# Editing a nanobody against a Bacteroidota transcriptional regulator

The starting design is a 124-residue nanobody set against a transcriptional regulator from Bacteroidota, or possibly one domain of it.

Target sequence: MEGESDFISIPEDEVLFKKQYYSIGEVSAMFQLNTSLLRYWETEFDILKPRKNRKGDRHFRPEDIKNLYLIHHLLRQRKYTIEGAKDYLKKNKSKAQQNFELIQRLQKLKGFLLELKAGL

Starting nanobody: QVKLEESGGGLVQAGGSLRLSCAASERTFSIYDMAWFRQAPGAEREFVAVIYWDGGFTYYADSVKGRFTISRDNAKVTVYLQMNNLKREDTAVYFCAVDAFDDDDDDGYYYKYWGQGTQVTVSS

A model of the two together, with the target as the first chain:
Amino acid sequence: MEGESDFISIPEDEVLFKKQYYSIGEVSAMFQLNTSLLRYWETEFDILKPRKNRKGDRHFRPEDIKNLYLIHHLLRQRKYTIEGAKDYLKKNKSKAQQNFELIQRLQKLKGFLLELKAGL
Amino acid sequence: QVKLEESGGGLVQAGGSLRLSCAASERTFSIYDMAWFRQAPGAEREFVAVIYWDGGFTYYADSVKGRFTISRDNAKVTVYLQMNNLKREDTAVYFCAVDAFDDDDDDGYYYKYWGQGTQVTVSS
């Protein structure tokens, strides 16, 4: 089965930010990515810096999840290599984050307008 | 154990401003992520804003972006919520929340420590 990007299920900010931290299992479920790939991306991308407790359990903030979504977008939609995405983020982190947040807002607005058109 | 004291709430006319404060009682304030939540009567508590201890990044609920500003003063061990252009839908009890990351606290992924809340009422 191929559809990894077909089914990213990240809560909206209003729900996402209700929790301070998310476990790696929860993040795995959101992105439809196995935990070994998430750990690998953590080692490759400096903007992914979940804190670990004494047992080594990762604690992802909503910020980490938004950064992960950006990384996912670069790799899966923009088709960057790992090294290309790392270079891009080192040079353009703030700009890349702002552009991605704007895209997310436009997608949310589109969703709202579609609901309104359907008579919600 | 962290004790949080909110202040600055009150009655204000629509279009007005208020500044909420949340003073923390303990420890190195600089290691706390701090957030504001609000709860209107009969509604669930909702996220308003957060400020992270590392890097100072802030995030806001869409309903308050451009009108509210969260900030912190580490010297005074205080986080603020500046609320401008207030609207009737901003009427709620506002709570500050904090949890310092603790290597031994494995079970909680929700904010652990909450203030008592301060009432904000926005009139016509």

Numbering runs sequentially along each chain, without an antibody scheme, and residues are the nanobody's unless identified as the target's. The acidic, aromatic CDR3 loop lies along target K19 to S23 and reaches the basic stretch from target R51 to K55. CDR1 and CDR2 meet target R61, while CDR2 and the framework cover target F17 and K18.

All structures and binding outcomes here are predictions, with no measurements behind them. Each mutant is made from, and compared with, the best design so far, called the template.

## 1. Y109D

Problem: Y109 in CDR3 pairs its backbone with target Q20 and Y21 and rests against target Y21, Y22, S23 and H59. What happens with aspartate here?

Solution: Predicted binding is greatly reduced, and the mutant cannot be placed reliably. A short, charged side chain probably cannot replace the ring's broad packing.

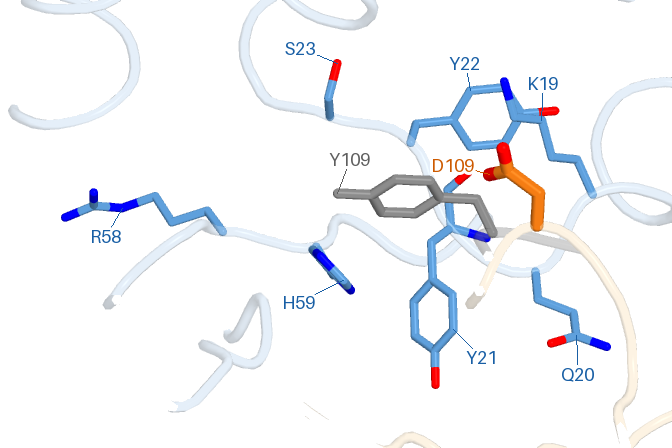
Y109D near target Y21, Y22, S23 and H59, with the old side chain gray, the new one orange and target residues blue. The close-ups each come from a single predicted structure, whose polar contacts are dashed; some don't hold up in repeat predictions, and the text doesn't count them.

## 2. F101R+Y109T

Problem: F101 in CDR3 lies against target Y21, R51, K52, N53 and H59, sharing the first and last with Y109. How does F101R+Y109T fare?

Solution: It comes out far behind in the prediction, with no dependable binding geometry. Losing both rings and adding positive charge beside a basic patch could each contribute.

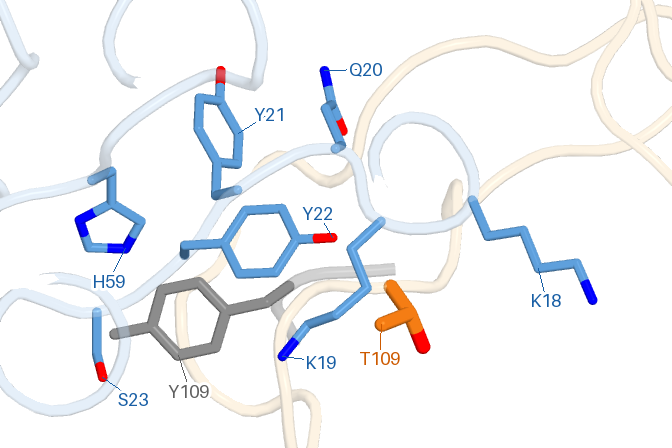
Y109T, overlaid on the earlier design's pose, near target Y21, Y22, S23 and H59.

## 3. D99E+D103E

Problem: In CDR3, D99 touches target Q20 and makes a backbone hydrogen bond with it, while D103 pairs backbones with target R54. What does lengthening both acids do?

Solution: Computed binding goes down. E99 keeps its bond and also reaches target Y21, but E103 only grazes target N53 and R54. The lost backbone pairing may explain the drop, though neither edit can be singled out.

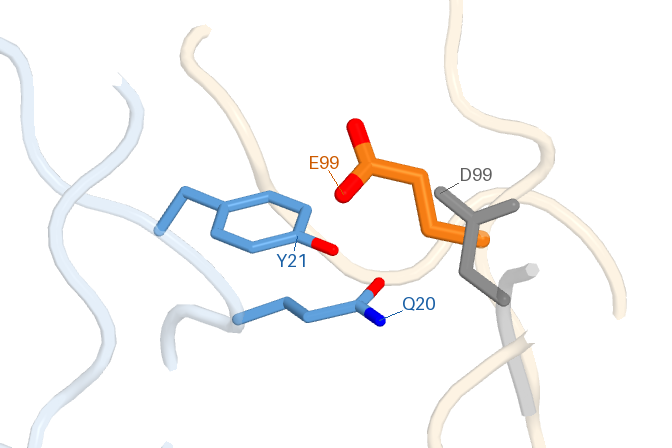
D99E beside target Q20 and Y21.

## 4. D54E+Y111L

Problem: D54 in CDR2 forms a salt bridge with target R61, and Y111 in CDR3 leans on target Q20. What follows from D54E+Y111L?

Solution: The mutant is far inferior by the score, and its placement is uncertain. Leucine may cover target Q20 less well than a flat ring, or the longer acid may fit poorly.

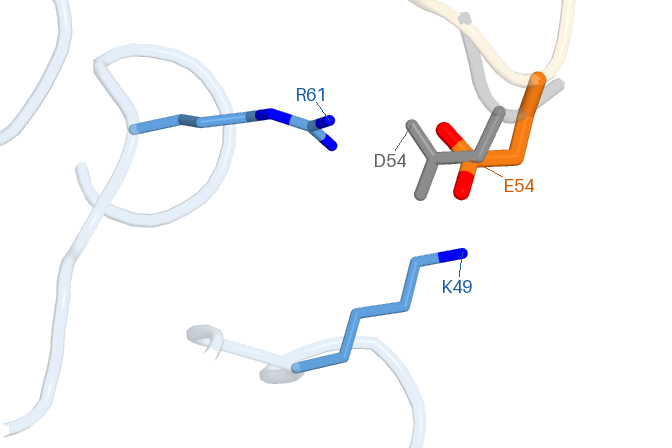
D54E, overlaid on the earlier design's pose, with target K49 and R61.

## 5. D106E

Problem: D106 in CDR3 sits against target K55 and forms a salt bridge with it. Does an extra methylene group matter?

Solution: Predicted binding is reduced. E106 finds no lasting contact, and D103 loses its backbone bond to target R54. Since the charge is the same, side-chain length seems to affect how this loop seats.

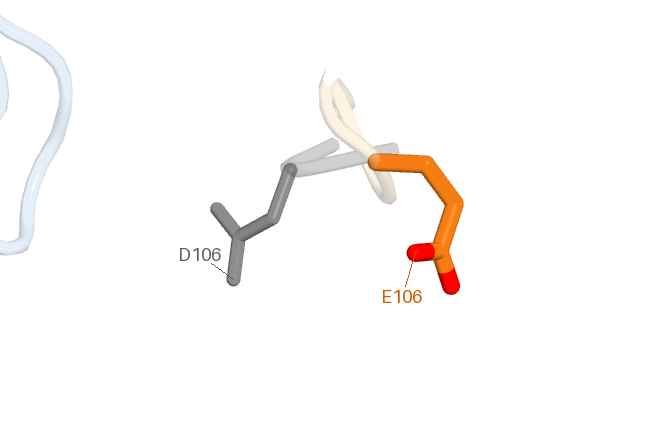
D106E, with the old binder overlaid on the new pose and no target residue near enough to draw.

## 6. Y52R+D103E

Problem: Y52 in CDR2 rests on target R61 and E63, and D103 pairs backbones with target R54. How does Y52R+D103E compare?

Solution: Predicted binding is improved, and this mutant becomes the template. R52 keeps the packing and adds a salt bridge to target E63, while E103 retains the backbone bond. Nearby, Y59 leaves target E63 to touch and hydrogen-bond with target D13, and D54 loses its bridge to target R61. The new charge pair is a plausible cause, although Y52R is not tested alone.

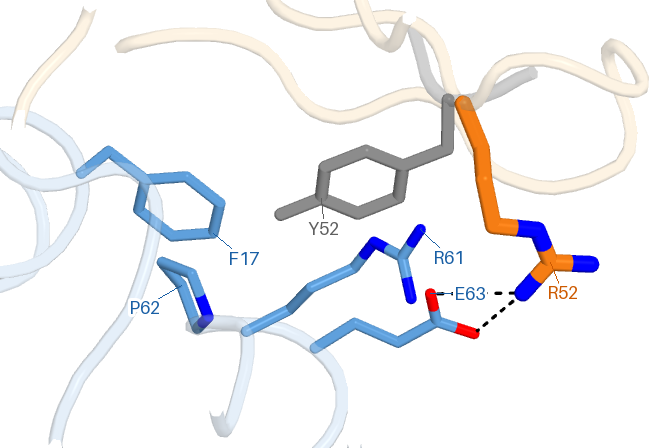
Y52R among target F17, R61, P62 and E63.

## 7. W53R

Problem: W53 in CDR2 only brushes target R61. What does arginine do in its place?

Solution: Predicted binding is essentially unchanged, so the template keeps W53. Both R53 and R52 now lie near the like charge of target R61, and R53 also approaches target R51. E103 gains a salt bridge to target R54, which may offset the repulsion.

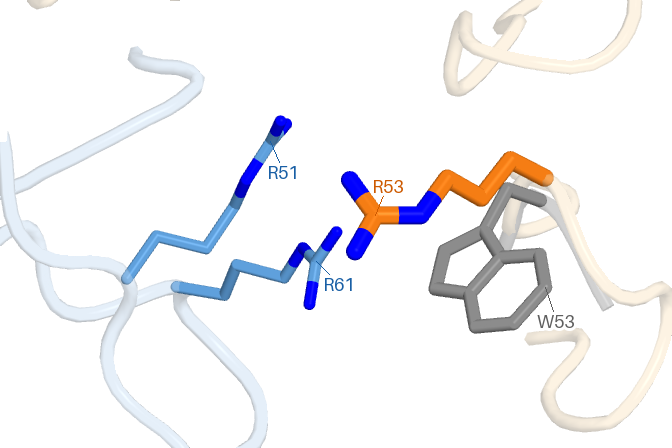
W53R near target R51 and R61.

## 8. A100G

Problem: A100 in CDR3 has no consistent contact with the target. What comes of removing its methyl group?

Solution: Computed binding goes up, and A100G joins Y52R+D103E in the template. G100 makes a backbone hydrogen bond to target Q20. Glycine allows backbone angles that alanine disfavors, which probably lets the loop settle into this contact.

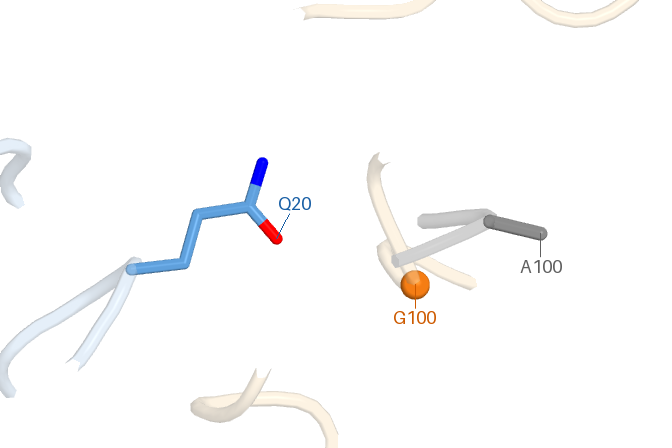
A100G beside target Q20.

## 9. D33R

Problem: D33 in CDR1 makes a salt bridge with target R61. What is the effect of reversing its charge?

Solution: The mutant falls far behind in the prediction and has no trustworthy position on the target. The likely reason is that a bulky positive group now faces target R61, turning attraction into repulsion.

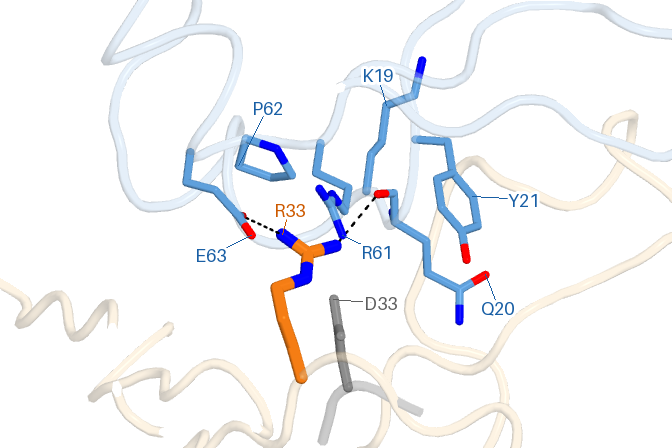
D33R with target Q20, Y21, R61 and E63.

## 10. I31G

Problem: In the template, I31 in CDR1 makes a backbone hydrogen bond to target R51. What if its side chain is removed?

Solution: The prediction stays about level, and the edit is not carried forward. G31 makes only glancing contact with target R51, suggesting that neither the bond nor the isoleucine side chain contributes much.

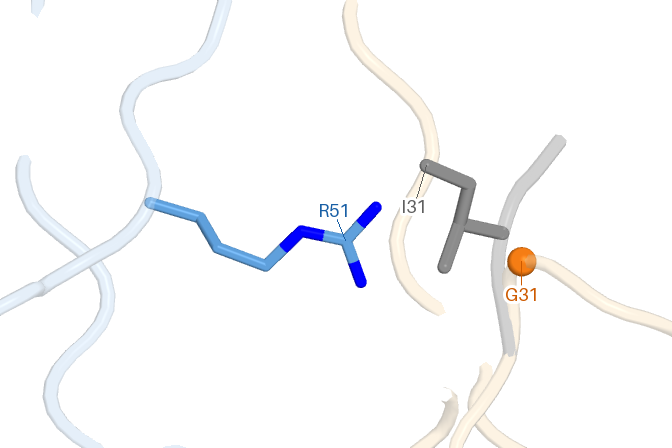
I31G beside target R51.

## 11. V50D+D106N

Problem: V50 in CDR2 presses against target F17. D106 pairs with target K55 but also lies near the like charge of target D57. Where does V50D+D106N land?

Solution: Computed binding drops sharply, and no reliable complex emerges. Burying an acid against phenylalanine is usually costly, and neutral asparagine cannot form a salt bridge, so either edit could be responsible.

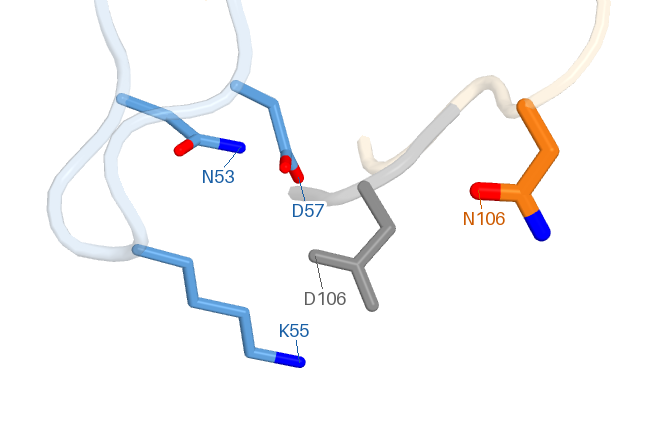
D106N, overlaid on the earlier design's pose, near target N53, K55 and D57.

## 12. D99E+G108S

Problem: D99 now touches and hydrogen-bonds with target Q20 and Y21, and forms a salt bridge with target R51. G108, also in CDR3, skims target Y21 and H59. What does enlarging both do?

Solution: Predicted binding is greatly reduced, with a geometry too uncertain to give contacts. The longer acid may upset a close polar fit, or serine may restrict the backbone next to Y109.

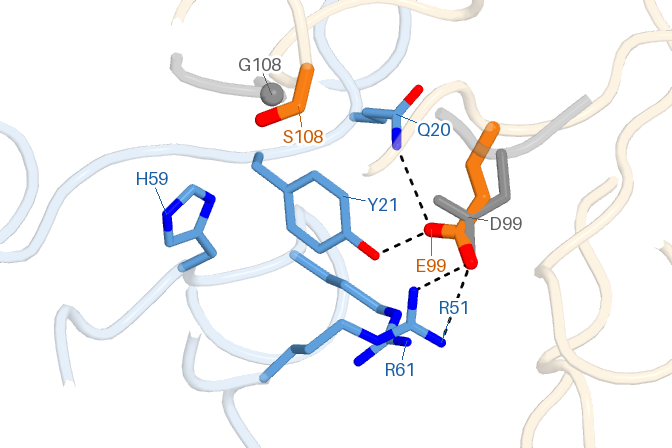
D99E+G108S with target Q20, Y21, R51 and H59.

## 13. R52P

Problem: R52 lies against target R61 and E63, forming a salt bridge with the latter. How does proline compare?

Solution: It is far inferior by the score. P52 hardly reaches either residue, F57 loses contact with target E63, and Y59 lets go of target D13. D54 regains its bridge to target R61 and D62 gains a backbone hydrogen bond to target E14, but these do not compensate. Besides removing the charge pair, proline may distort CDR2.

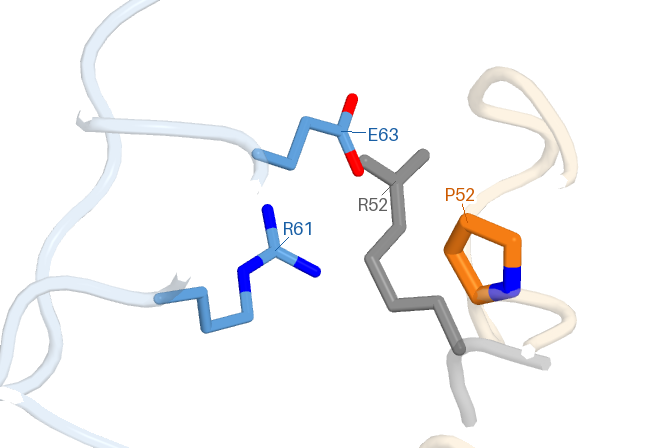
R52P near target R61 and E63.

## 14. Y109N

Problem: Y109 still pairs backbones with target Q20 and Y21 and covers target Y21, Y22, S23 and H59. What happens with neutral asparagine?

Solution: Computed binding goes down steeply, and the nanobody has no well-defined placement. Since aspartate fares similarly, the missing ring is a likelier explanation than charge.

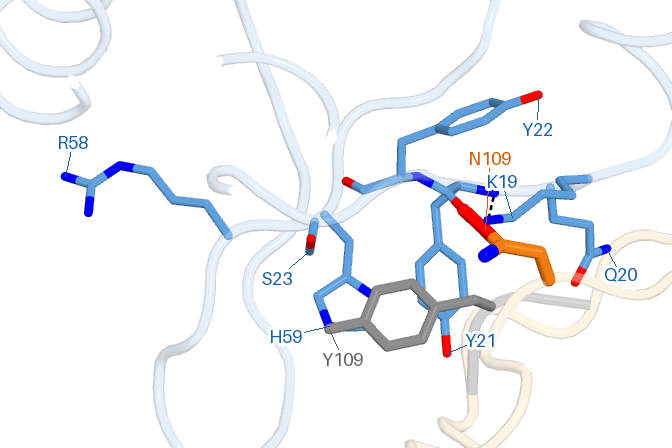
Y109N near target Y21, Y22, S23 and H59.

## 15. I31D+D106F

Problem: I31 bonds through its backbone to target R51, and D106 forms a salt bridge with target K55, close to target D57. What does I31D+D106F bring?

Solution: This mutant comes out far behind in the prediction. D31 scarcely meets target R51, and F106 touches target K55 without a charge pair. E103 gains packing against target R54, but G100 loses its bond to target Q20. The other mutants at position 106 make the lost aspartate a suspect, though I31D may contribute.

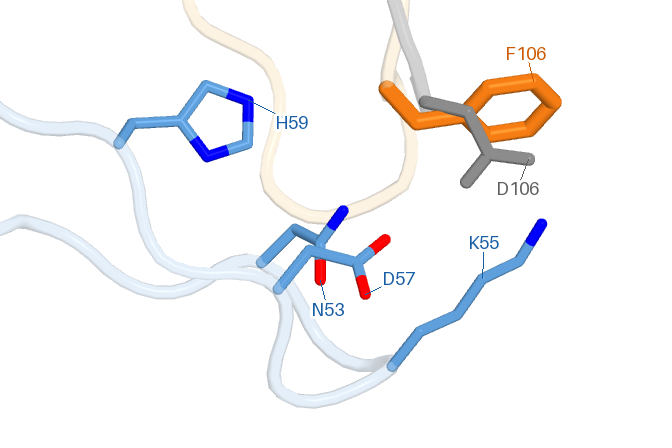
D106F with target N53, K55, D57 and H59.

## 16. D99T+Y110D

Problem: D99 links target Q20, Y21 and R51, while Y110 in CDR3 lies along target K19. What is the result of D99T+Y110D?

Solution: Predicted binding is much reduced, and the template stands. T99 keeps only packing against target Q20, and D110 makes little contact with target K19 despite their opposite charges. Losing the polar network and losing the ring probably both matter.

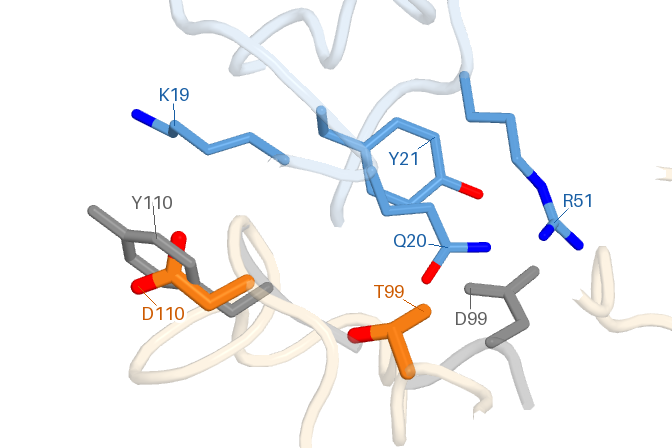
D99T+Y110D with target K19, Q20, Y21 and R51.

## The final design and what the target wants

The best design is Y52R+D103E+A100G. It comes out far ahead of the start in the prediction, and its interface is modelled with moderate confidence.

Final nanobody: QVKLEESGGGLVQAGGSLRLSCAASERTFSIYDMAWFRQAPGAEREFVAVIRWDGGFTYYADSVKGRFTISRDNAKVTVYLQMNNLKREDTAVYFCAVDGFDEDDDDGYYYKYWGQGTQVTVSS

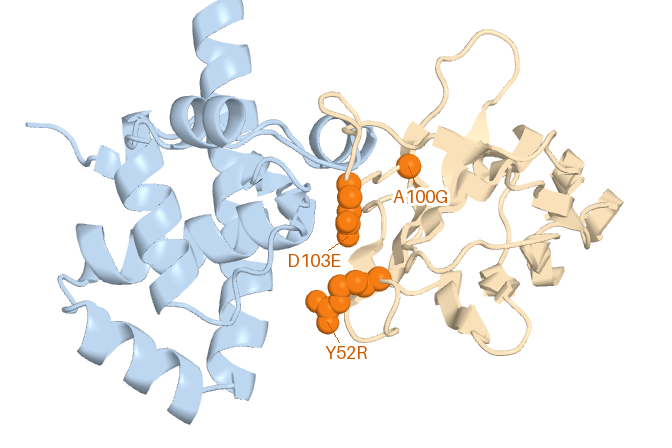
The whole final complex, with the target pale blue, the binder pale orange and side chains that differ from the start as orange spheres.

The predictions favor aromatic CDR3 side chains over the surface around target Y21 and H59. The evidence is clearest for Y109, since F101 and the neighboring rings Y110 and Y111 change only in paired edits. Glycine is preferred over alanine at position 100, where the backbone meets target Q20. F47 and V50 give target F17 a hydrophobic partner, though neither is tested alone.

They also favor charges matched to their local partners: D33 for target R61, D106 for target K55 and, on evidence from paired edits, D99 for target R51 and R52 for target E63. Position 103 can pair backbones with target R54 as either acid, and positions 31 and 53 tolerate glycine and arginine, respectively.

By these predictions, the things to avoid are small polar residues at 109, positive charge at 33, proline at 52 and probably an acid at 50. Even a change that preserves charge needs care, because every mutant that lengthens D99 or D106 to glutamate has lower computed binding.